Redesigning a minibinder against a bacterial thioredoxin

Thioredoxin poses an awkward chemical problem. The surface around its active-site cysteines is rich in methionine, proline and glycine, with exposed backbone between them and charged residues at the rim. A binder has to cover the greasy parts without stranding polar groups that would otherwise bond to water.

The target was a thioredoxin from the candidate phyla of bacteria: MSVLHIESTEQFKTQVLESDTLSVIDFRAEWCGPCRMLGPIMEELAVDNAGKAVQIVKINVDEQPALAGSFGVSSIPAVFFVKGGKVVDAMVGAMPKNMFQAKIDQHAGAAEQKAAA

The starting design was a helical minibinder of 65 residues: RPPTMEDLERLAEDPEEMARAYKRFFERESGREAEEEDVLEQFRALFRSPELKRQFLRQMLRGLQ

All structures and binding effects here are computed, and only experiments could confirm them.

In the starting model, the binder's second helix laid Y22, F25 and F26 over a patch formed by the target's M37, I41, M95 and P96. Its third helix ran past the target's G33 and P34, and its fourth covered target residues M91 to M95. Each mutant was made from the best design so far and compared with it.

The first mutant, Y22K with E41M, was computed to be strongly unfavorable. On the binder's second helix, Y22 had rested on the target's M95 and hydrogen-bonded to the backbone of A94. On the third, E41 had bonded to the target's G33 backbone and touched P34. The mutant could not be placed on the target reliably. Trading a ring for a charge and removing a hydrogen bond acceptor could each have hurt.

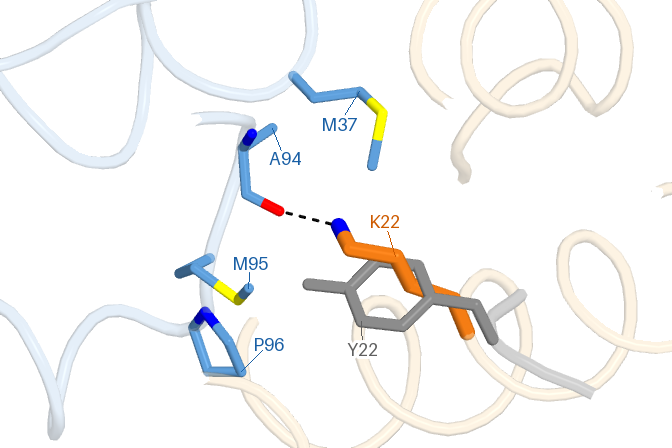
Y22K beside the target's M37, A94, M95 and P96, with the old side chain gray, the new one orange and target residues blue. Only one of the repeated predictions is pictured each time, with dashes for its possible hydrogen bonds; only those that persist from model to model count as bonds in the text.

Y22F with E29D was computed to be favorable and became the best design so far. Phenylalanine gave up the bond to the target's A94 but stayed on M95, suggesting that the hydroxyl was dispensable. Further along the helix, the shorter D29 kept its contact with the target's P96 and added N98. The binder's S30 also gained a hydrogen bond to the target's K97 backbone, and its Q42 settled against A94. Neither change could be credited alone.

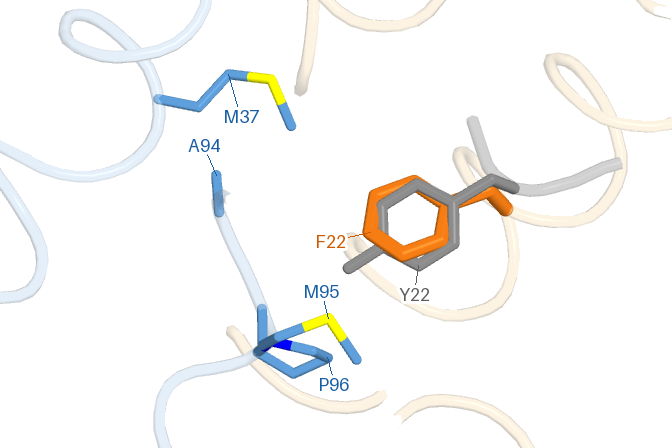
Y22F with the target's M37, A94, M95 and P96.

For E41Y, the computed effect was unfavorable. Tyrosine still touched the target's P34 but lost the bond to the G33 backbone, and a new contact between the binder's F26 and the target's A94 did not compensate. A carboxylate probably suits this spot because backbone NH groups at the start of a helix need an acceptor.

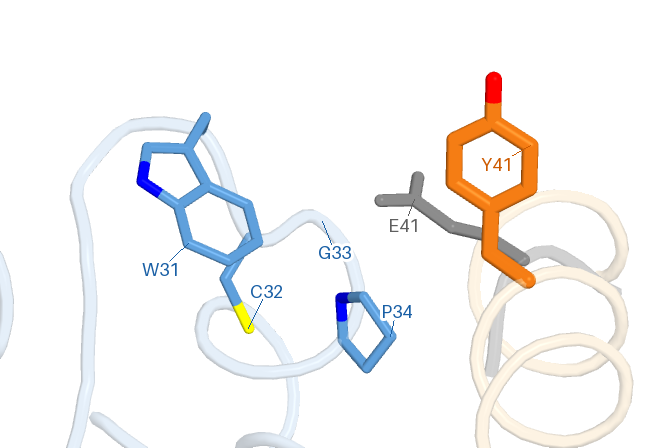
E41Y near the target's W31, C32, G33 and P34.

R58E made little difference to the prediction and was not kept. Neither side chain at this fourth-helix position had a lasting contact with the target, which may be why reversing the charge was tolerated.

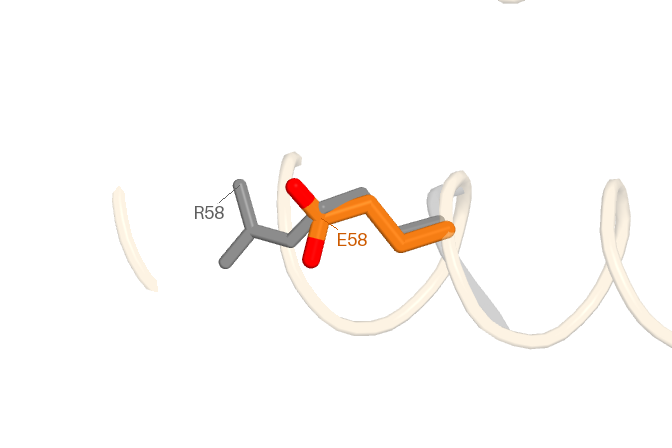
R58E, with no target residue close enough to draw.

Adding a hydroxyl through F56Y was computed to be unfavorable. From the fourth helix, F56 had touched only the target's M95, while tyrosine also reached V92 and G93 and bonded to the A94 backbone. However, the binder's S30 lost its bond to the target's K97, and its D38 came away from M37. Accommodating the hydroxyl may have shifted the rest of the interface.

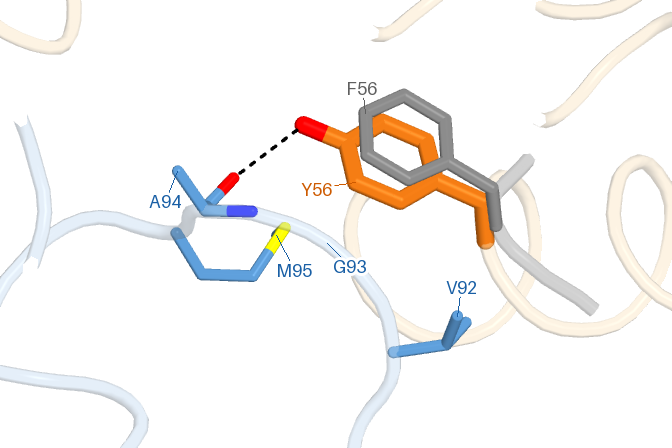
F56Y alongside the target's V92, G93, A94 and M95.

The pair F26W and F43V was computed to be favorable, and both were carried forward. Tryptophan kept phenylalanine's contacts with the target's M37, I41, M95 and P96 and added hydrogen bonding to the backbone of A94 and M95. An indole can both cover hydrophobic surface and donate a hydrogen bond, an appealing fit here. Position 43, on the binder's third helix, had no stable target contact before or after, but could have contributed through the fold.

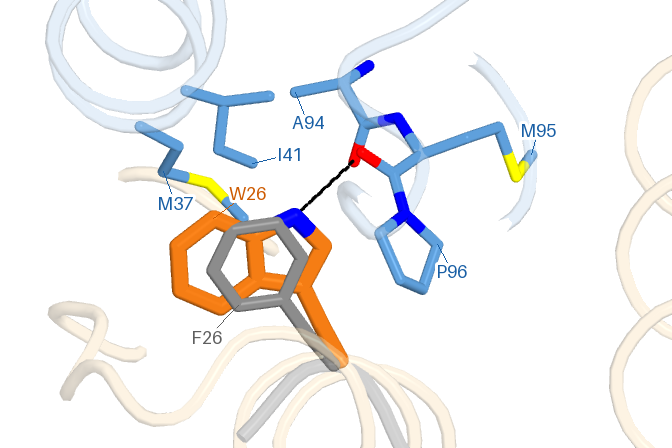
F26W among the target's M37, I41, A94, M95 and P96.

Combining D29R with D38Y was computed to be highly unfavorable. The binder's D29 had lain against the target's P96 and N98, while its D38, on the third helix, had touched G33 and M37 and formed a salt bridge with R36. The mutant had no trustworthy bound arrangement. Removing both acids near the target's positive R36 and K97 was a plausible cause, as was the added bulk.

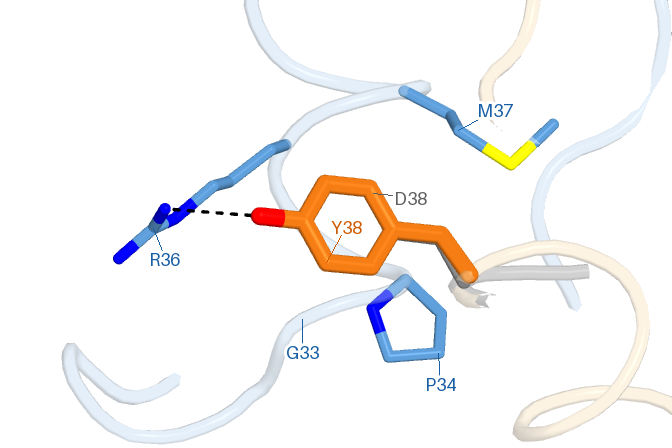
D38Y by the target's G33, P34, R36 and M37.

L46H with Q55R was computed to be roughly neutral and was set aside. Both binder positions, on the third and fourth helices, stayed against the target's V92. Histidine also reached the target's S75 and I76 and hydrogen-bonded to S75 and the P77 backbone. Despite some extra packing elsewhere, the binder's W26 and S30 lost their bonds to the target backbone, so gains and losses may have cancelled.

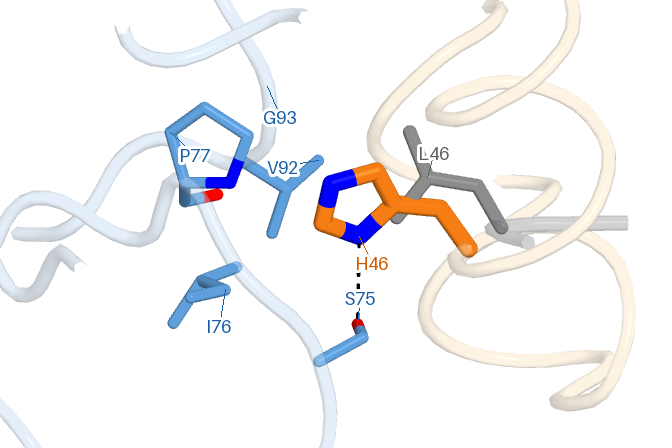
L46H facing the target's S75, I76, P77, V92 and G93.

The single change L52R was computed to be unfavorable. Leucine, on the fourth helix, had only grazed the target's S74, S75 and V92, whereas arginine made a hydrogen bond to S74. The contacts did not explain the decline, though partly burying a charge can cost more than such a bond repays.

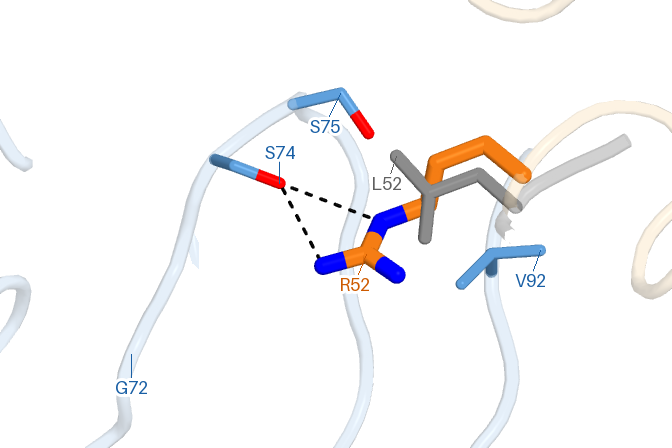
L52R near the target's G72, S74, S75 and V92.

Together, A34M and Q55S were also computed to be unfavorable. In the loop before the binder's third helix, methionine touched the target's M37 just as alanine had, while the short S55 all but lost contact with V92. The binder's W26 gained packing on the target's A94, but both it and S30 lost their backbone bonds. Either crowding in the loop or thinner coverage of V92 could have been responsible.

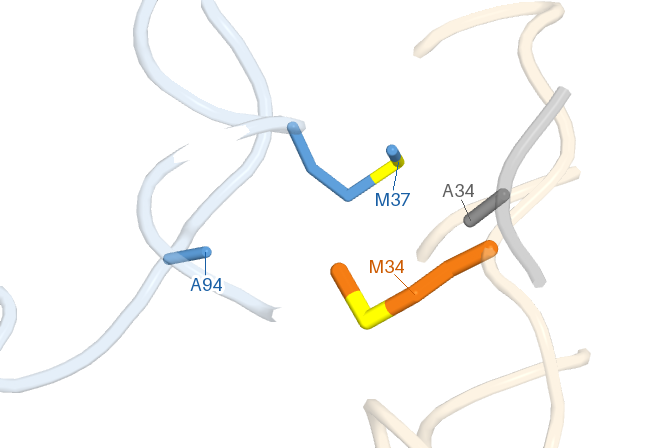
A34M next to the target's M37 and A94.

A large unfavorable effect was computed for E41D with F56K, and no dependable complex emerged. Aspartate kept the charge of the binder's E41 but may have been too short to reach the target's G33 backbone. Lysine put a charge where F56 had covered the target's hydrophobic M95. Their separate costs remained unknown.

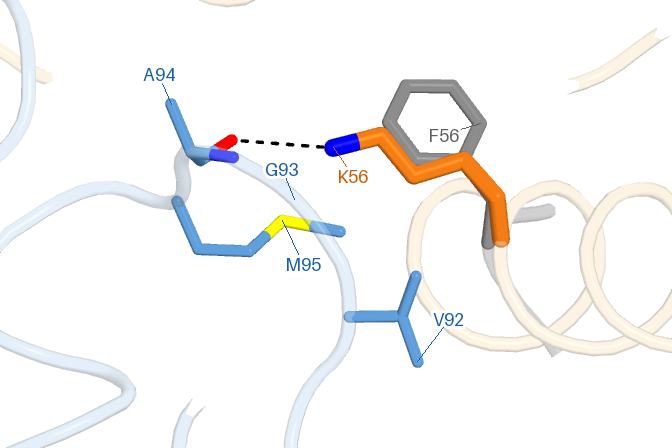
F56K with the target's V92, G93, A94 and M95.

E41F on its own was computed to be unfavorable. The ring touched the target's W31 as well as P34, and the binder's Q55 gained a bond to the A90 backbone. But the bond to the target's G33 disappeared, as did those made by the binder's W26 and S30. As with tyrosine, an aromatic surface seemed a poor exchange for glutamate's hydrogen bond.

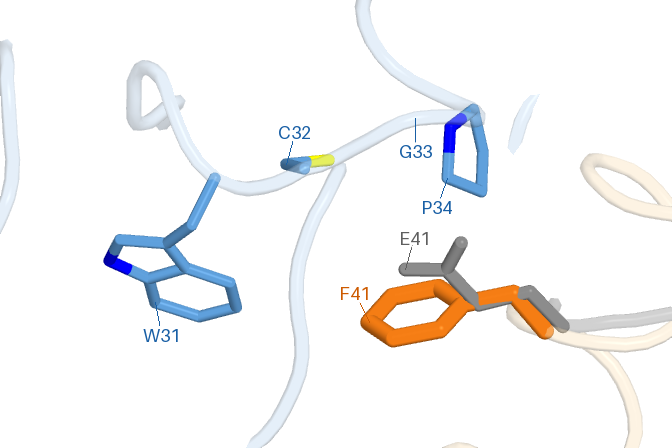
E41F beside the target's W31, C32, G33 and P34.

Restoring two original residues, W26F and D29E, left the computed outcome essentially unchanged, and the best design so far stayed in place. Phenylalanine covered the same target residues without the backbone bonds, E29 kept the target's P96 but lost N98, and the binder's S30 traded its K97 bond for contact with P96. This cast doubt on tryptophan and aspartate as the sources of the earlier gains. Y22F and F43V, both still present, may have mattered more.

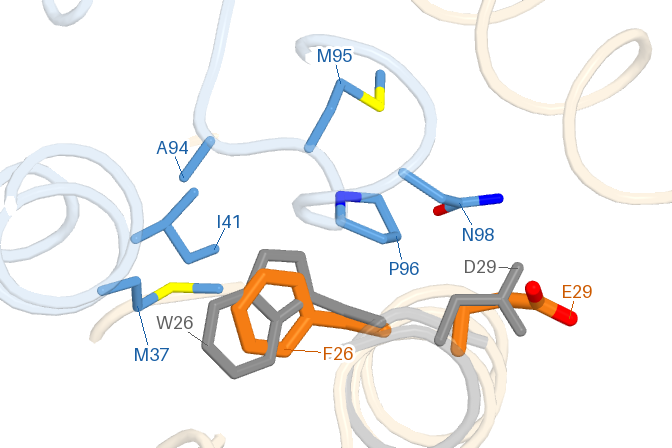
W26F and D29E with the target's M37, I41, A94, M95, P96 and N98.

F25D with D38N was computed to be very unfavorable. Aspartate abandoned the contact that the binder's F25 had made with the target's P96. Neutral N38 still touched the target's G33 but lost M37 and the salt bridge to R36, and the backbone bonds from the binder's S30 and E41 went too. Hydrophobic packing and charge pairing had been removed at once, so either could account for the drop.

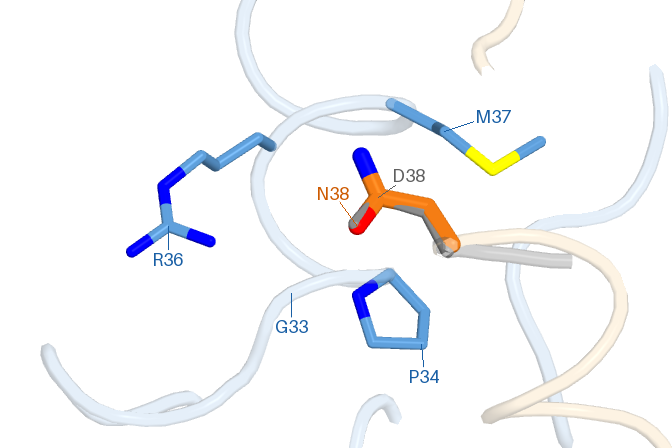
D38N near the target's G33, P34, R36 and M37.

With Q55L, the computed effect was negligible, and the change was not retained. Leucine lay against the target's V92 as glutamine and arginine had, suggesting that reach mattered more than polarity at this binder position.

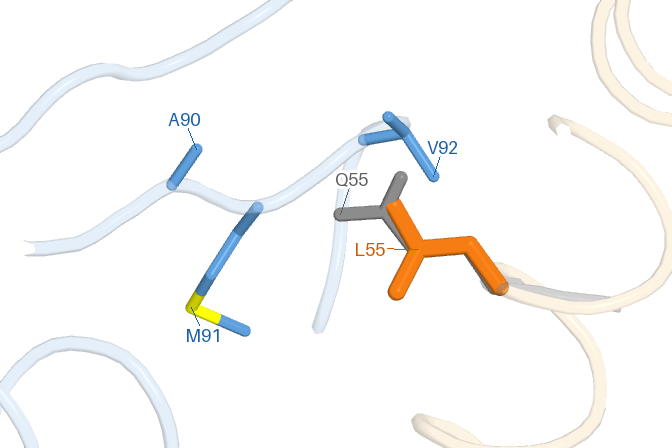
Q55L by the target's A90, M91 and V92.

L61H was computed to be favorable and was kept. Neither leucine nor histidine at this fourth-helix position held a persistent contact with the target, so the interface offered no explanation. An effect on the binder's own structure was possible.

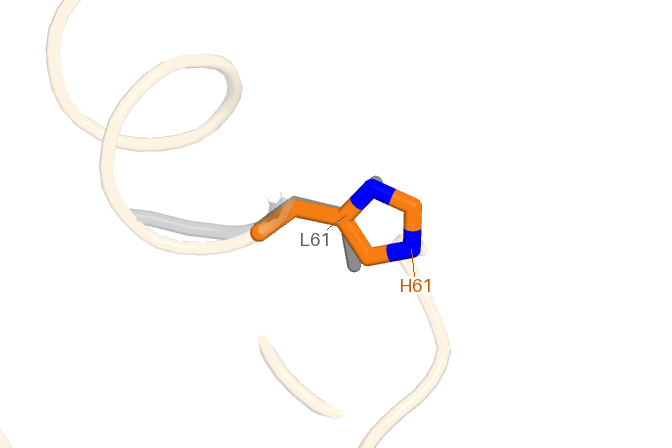
L61H, with no target residue near enough to be shown.

That mutant was the best design overall. It carried Y22F, F26W, E29D, F43V and L61H, was computed to be far more favorable than the start, and had a confidently predicted interface.

Its sequence was: RPPTMEDLERLAEDPEEMARAFKRFWERDSGREAEEEDVLEQVRALFRSPELKRQFLRQMHRGLQ

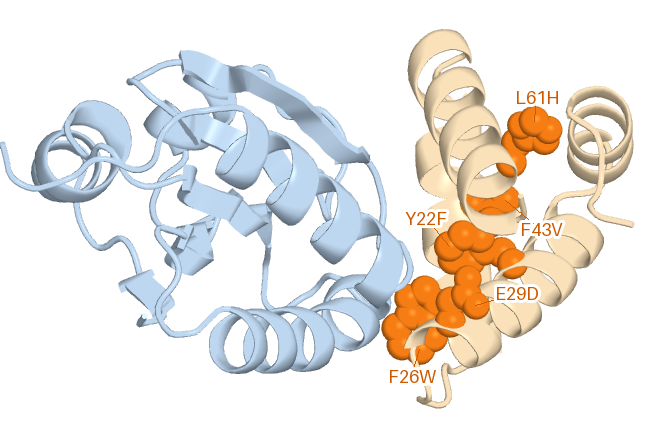
The final complex, with the target pale blue, the binder pale orange and side chains that differ from the start as orange spheres.

For this target, the predictions favored aromatic side chains at binder positions 22, 25, 26 and 56, covering the target's M95, P96, M37 and I41. Phenylalanine suited 22, 25 and 56, while 26 accepted either phenylalanine or tryptophan. Around that core, the favored designs kept the binder's E41 at the target's G33 backbone, D38 paired with R36, and an acid at 29 beside P96. Binder position 55 appeared to need only enough length to reach the target's V92. The binder's R32 salt bridge to the target's E44 and the backbone bonds from its Q42 and Q59 were present at the start and the end, but those residues were never varied.

The predictions argued against a ring at binder position 41, tyrosine at 56 and arginine at 52. They also disfavored charges in the aromatic core and loss of the acid at 38, although that evidence came only from paired changes. Extra hydrogen bonds alone did not reliably improve predicted binding.